Researcher: The target is non-specific lipid transfer protein GPI-anchored 8 from Arabidopsis thaliana.

Target sequence: QFFGDVQQAMRCVAKLMPCQPYIHLSIPPPPLCCNPMKQIAEKDVSCLCTAFKHPDLLRFLALTKENAIKILDSCGINHDPSVCNKTNPSSPAALPEAATS

Starting minibinder: MTEEERKKEIAINKVILQFRDELFALLRKNVKKMFKELGIKSPKEQKAIKEKAEKQLEERFEKVEKRLKELLAQ

The two are predicted to dock like this:
Amino acid sequence: QFFGDVQQAMRCVAKLMPCQPYIHLSIPPPPLCCNPMKQIAEKDVSCLCTAFKHPDLLRFLALTKENAIKILDSCGINHDPSVCNKTNPSSPAALPEAATS
Amino acid sequence: MTEEERKKEIAINKVILQFRDELFALLRKNVKKMFKELGIKSPKEQKAIKEKAEKQLEERFEKVEKRLKELLAQ
């Protein structure tokens, strides 16, 4: 199960390879980069979220979550930053515990 | 080494090799698309770009291979 999650993350990171040459450039990425990015963001967002869970794999392409989001913005791709929170629930909130005597 | 540990190591190495093969196949495909997209037609320039890209990918893979083994072993 965890093994398959890492495999999915590896495949999703590989789909971002066309964007690698444009990570450090100040120009808008071309369709070679933006089209796969758009397809993932619109039709396979879980793939993107899985890749964000493994920043070490993103770093393999010199990507971080932050610059991957910048590429999404540069491609004009509407993305919901909270969507990965839905598929990967946050830790339980730390609430002040009422003392019982 | 136990039999379960040996089976896990074999499975991990297999996944890593498959990932490496997939990355190099995608690199070659992406570089070819880049030549068409940017209008790069010179064989000398194409060869130089391909060789640099493959060298950079191999160097990055070598650096991340240890981390991949750790992630897959969890």

Modeller: All structures and effects here are computed, not measured, and rest on how a model rates the predicted interface.

Researcher: What do the binder mutations A11I and L38F in helix 1, with E45I in helix 2, do?

Modeller: This candidate scores about level with the start, which stays. Neither docks in a reliable position, so no contacts can be assigned to the added hydrophobic bulk.

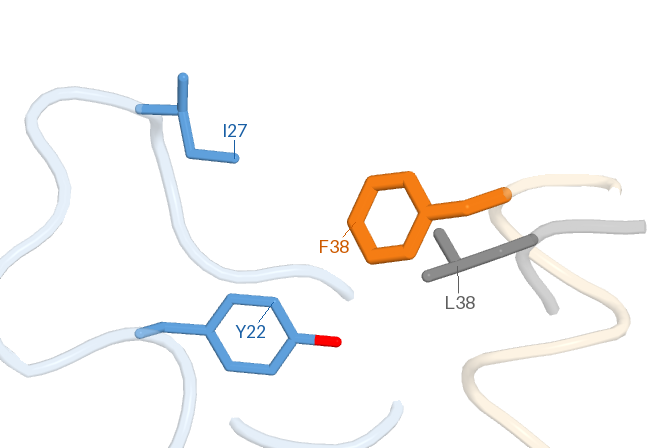
L38F is shown near target Y22 and I27, with the old side chain gray, the new one orange and target residues blue. In every panel, a dashed line is a polar contact in that particular model; some don't hold up in repeat predictions, and the text doesn't count them.

Researcher: What about L26M in helix 1 and L68I in helix 2?

Modeller: They make no appreciable difference and are dropped. Both swap one hydrophobic side chain for a similar one, and the binder's placement remains uncertain.

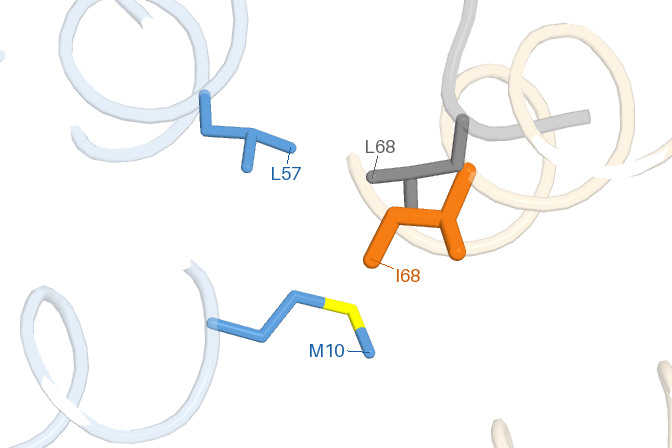
L68I is shown with target M10 and L57.

Researcher: And K33V with M34F, in helix 1?

Modeller: The pair is expected to help, giving the best design so far. A definite pose emerges, with V33 against target P30 and L32, and F34 against target P21 and Y22. Nonpolar side chains plausibly suit these prolines and their hydrophobic neighbours, though neither mutation can be credited alone here.

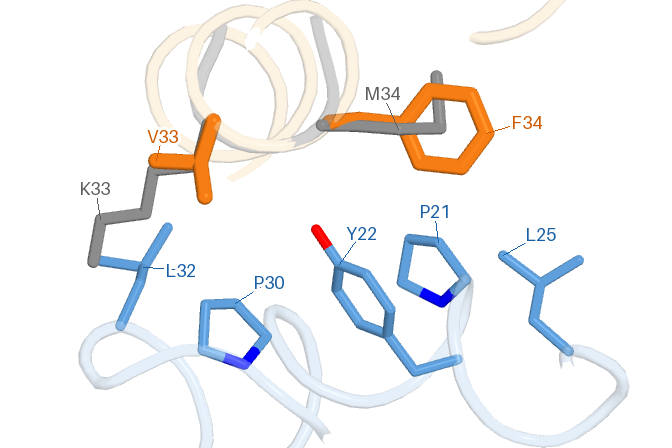
K33V and M34F are shown with target P21, Y22, L25, P30 and L32, the old binder laid onto the new pose.

Researcher: Building on that, how does F34V fare with L57I and R60V in helix 2?

Modeller: It scores below the best design so far and is discarded. Previously, F34 met target P21 and Y22, binder L57 met target M17 and F60, and binder R60 also lay against target F60. Now the pose is uncertain. Beta-branched replacements may fit these surfaces poorly or weaken the helices.

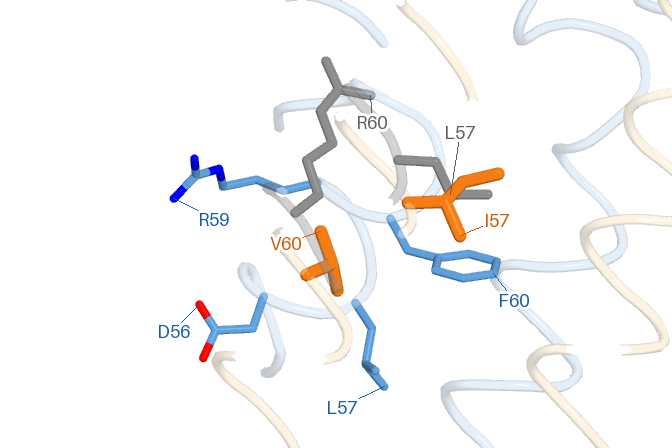
R60V and L57I are shown with target D56, L57, R59 and F60, the old binder laid onto the new pose.

Researcher: What happens with E22M and L23F in helix 1?

Modeller: They are expected to hurt, so neither stays. E22 only grazes target A14, but L23 nestles among target A14, M17 and F60. The candidate has no reliable placement, perhaps because a ring crowds that site, although E22M could contribute.

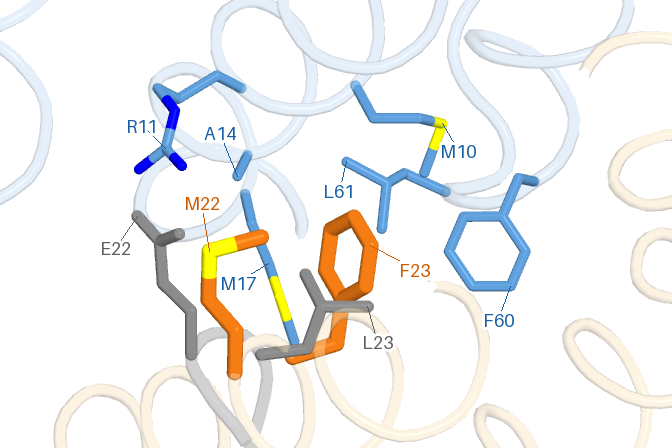
L23F and E22M are shown with target M10, R11, A14, M17, F60 and L61.

Researcher: And A53R alone, in helix 2?

Modeller: It scores above the best design so far and replaces it. Alanine has no consistent partner, whereas arginine reaches target P21, probably using its long aliphatic stem against the ring. Binder K8 also gains contact with target F3.

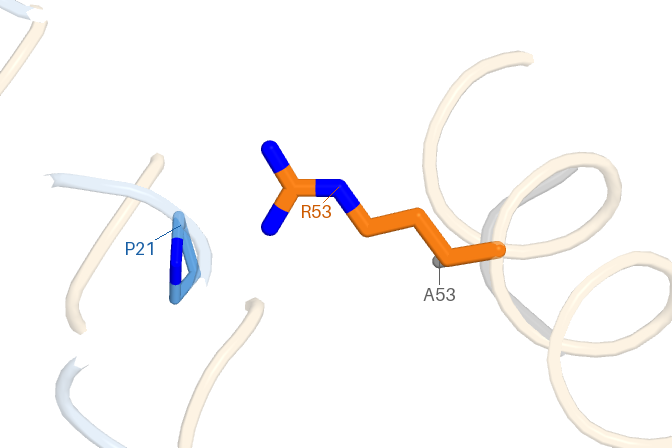
A53R is shown with target P21.

Researcher: What does L38F do by itself on this design?

Modeller: It is expected to hurt, and leucine stays. L38 brushes target L25 and I27, while the phenylalanine finds no lasting contact. The binder shifts, gaining a hydrogen bond from Q18 to target Q7, but L27, N30 and V33 lose target M17, P18 and P30, respectively. Those losses may outweigh the gains.

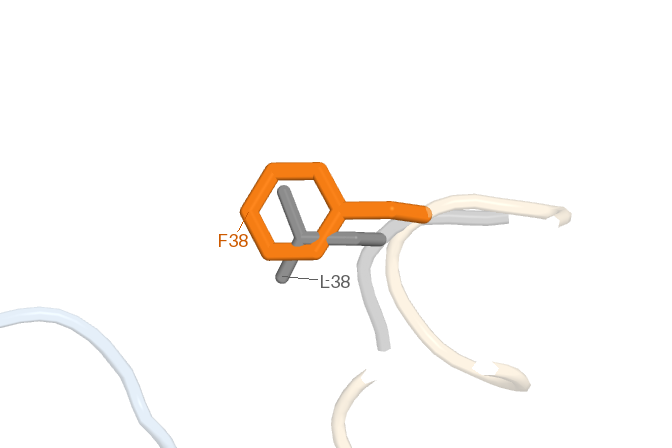
L38F is shown with the old binder laid onto the new pose.

Researcher: What about the reversion F34M?

Modeller: That scores below the best design so far, so F34 is retained. Methionine loses the contacts with target P21 and Y22, and binder L26, L27 and V33 also lose partners, although R60 gains a hydrogen bond to target Q20. The aromatic ring seems better suited to the proline and tyrosine rings.

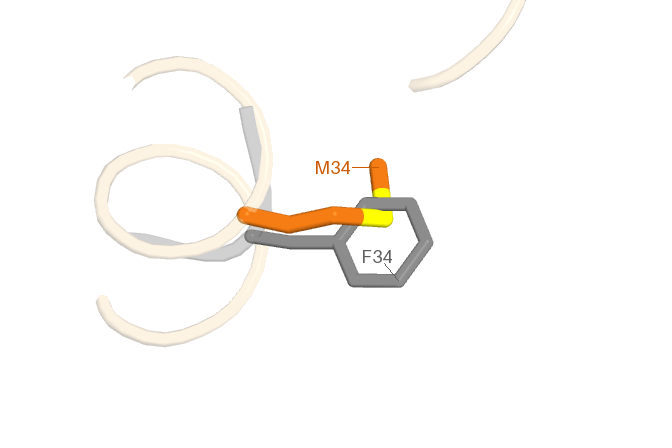
F34M is shown with the old binder laid onto the new pose.

Researcher: How do V33K, L38F and, in helix 2, K52Y do together?

Modeller: They are expected to help greatly, and this becomes the best design so far. In a shifted pose, K33 keeps target L32, while F38 takes over target P30 from position 33. Binder I12 leaves target F3 for V6 and D56, and V15 gains target V6. Neither lysine nor tyrosine at 52 holds a steady contact. Since L38F alone scores lower, the gain appears to depend on its companions.

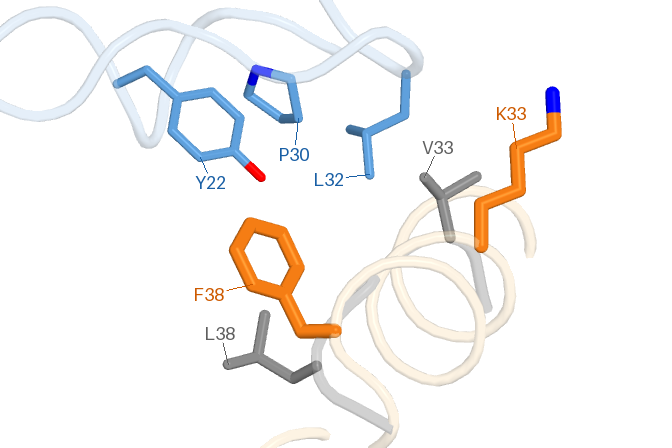
V33K and L38F are shown with target Y22, P30 and L32, the old binder laid onto the new pose.

Researcher: What does R53A do in this setting?

Modeller: The candidate scores below the best design so far, and arginine stays. Alanine gives up target P21, and binder Q18 and L23 lose target F3 and A14, despite new contacts for E37 and F38. This again suggests that reaching P21 matters.

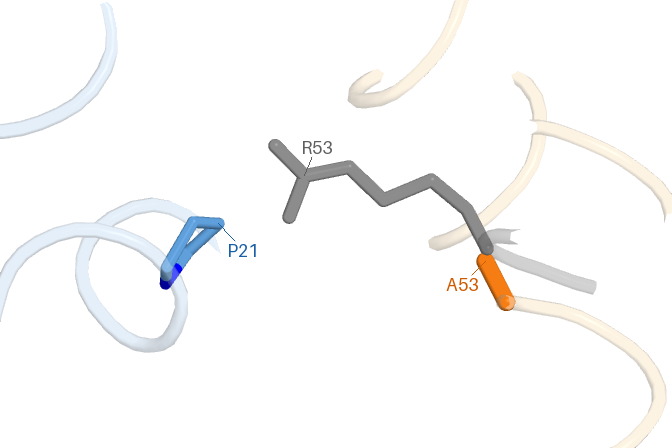
R53A is shown with target P21.

Researcher: And R53N, L57F and V64A, all in helix 2?

Modeller: Together they are expected to hurt and are set aside. N53 loses target P21, binder position 57 trades target F60 for M17 and L61, and A64 only skims the F60 ring that valine rests on. Thinner coverage of P21 and F60 may be responsible, but the effects cannot be separated.

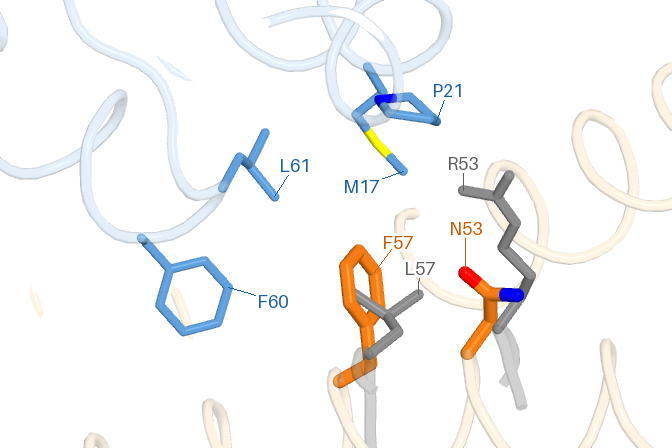
L57F and R53N are shown with target M17, P21, F60 and L61.

Researcher: What comes of A11I with Y52K?

Modeller: It scores far below the best design so far and is dropped. A11 contacts target F2, whereas I11 meets target F3, and binder I12 and V15 both lose target V6. Extra bulk may displace this end of the helix. Position 52 has no steady partner either way, so contacts cannot explain any part it plays.

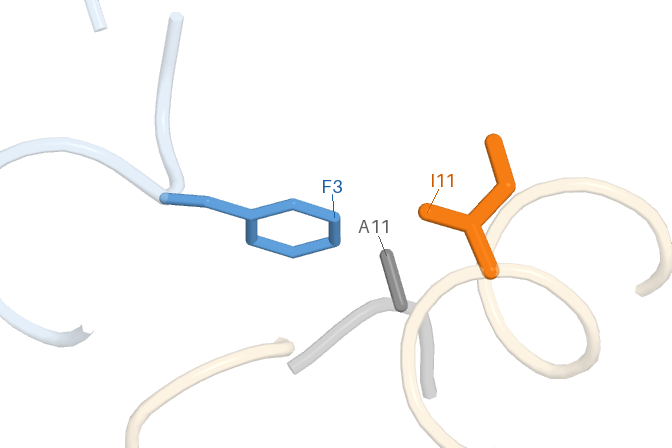
A11I is shown with target F3, the old binder laid onto the new pose.

Researcher: How about Q18F in helix 1?

Modeller: It is expected to hurt badly, so Q18 remains. Glutamine lies against target F3 and hydrogen-bonds to target Q7, while phenylalanine leaves the binder without a dependable pose. The ring cannot make that bond and may also be too bulky.

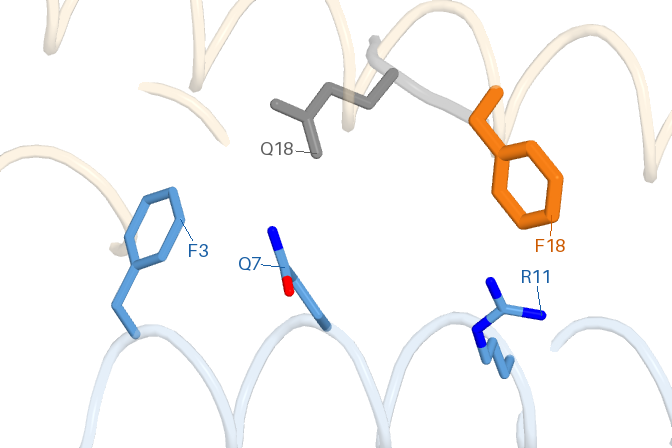
Q18F is shown with target F3, Q7 and R11.

Researcher: And F34M combined with V64A?

Modeller: This candidate scores far below the best design so far and is not kept. Local contacts do not explain it: position 34 still brushes target Y22 and L32, and position 64 still meets target F60. Farther away, I12 and V15 lose target V6, suggesting an indirect effect on how the helices sit.

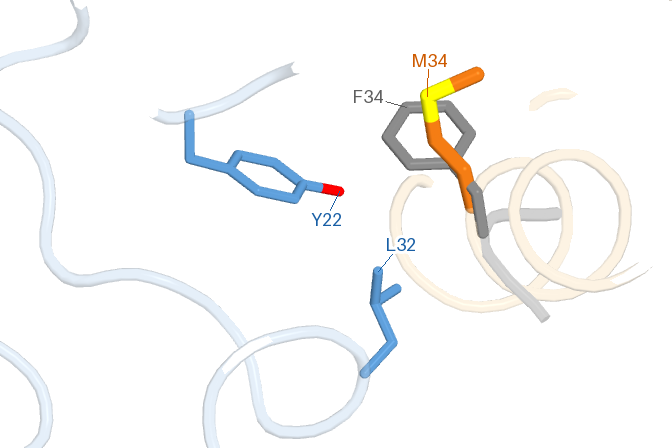
F34M is shown with target Y22 and L32.

Researcher: What does L27N in helix 1 do?

Modeller: It scores about the same, and leucine is kept. Asparagine preserves the contact with target M17, although binder L57 loses target F60. Position 27 apparently tolerates some polarity.

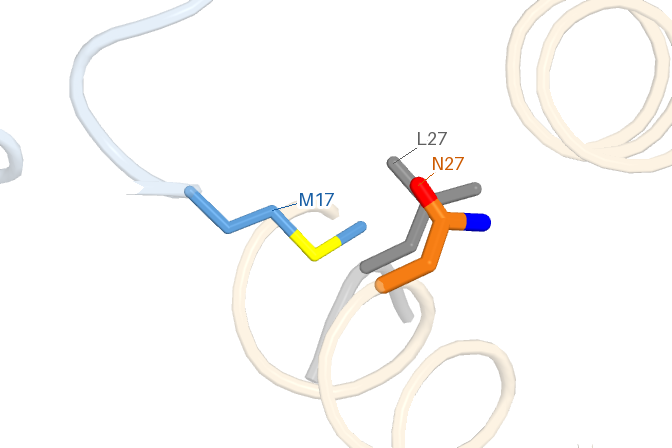
L27N is shown with target M17.

Researcher: Which design is best overall?

Modeller: The one carrying M34F, L38F, K52Y and A53R, with K33 restored. It scores far above the start and has a confidently predicted interface.

Final sequence: MTEEERKKEIAINKVILQFRDELFALLRKNVKKFFKEFGIKSPKEQKAIKEYREKQLEERFEKVEKRLKELLAQ

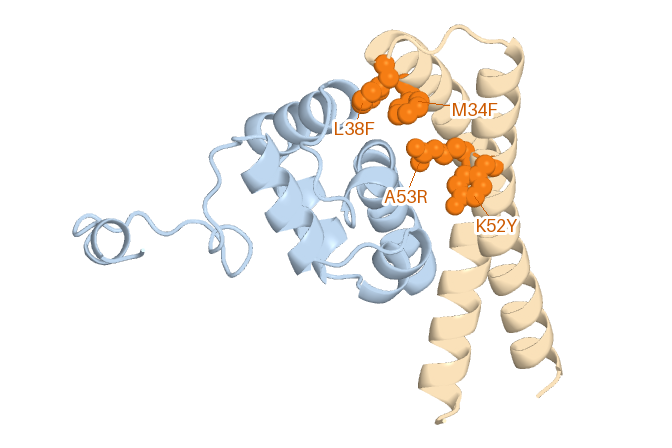
The final complex is shown with the target pale blue, the binder pale orange and side chains that differ from the start as orange spheres.

Researcher: What does this target want from a binder?

Modeller: The predictions favor a long, mostly hydrophobic face on helix 1. Binder I12 and V15 cover target V6, F19 meets target M10 and R11, and L23 sits among target A14, M17 and F60. Within that face, they favor glutamine at 18, hydrogen-bonded to target Q7. On helix 2, they favor a long arginine at 53 reaching target P21, while binder L57, R60, F61 and V64 surround target F60.

Phenylalanine is preferred to methionine at binder position 34, whereas F38 on target P30 is supported only together with K33 and Y52. The predictions argue against phenylalanine at 18 and a short side chain at 53. Less certainly, because those mutations come in groups, they also disfavor extra bulk at 11 or 23 and trimming the side chains around target F60.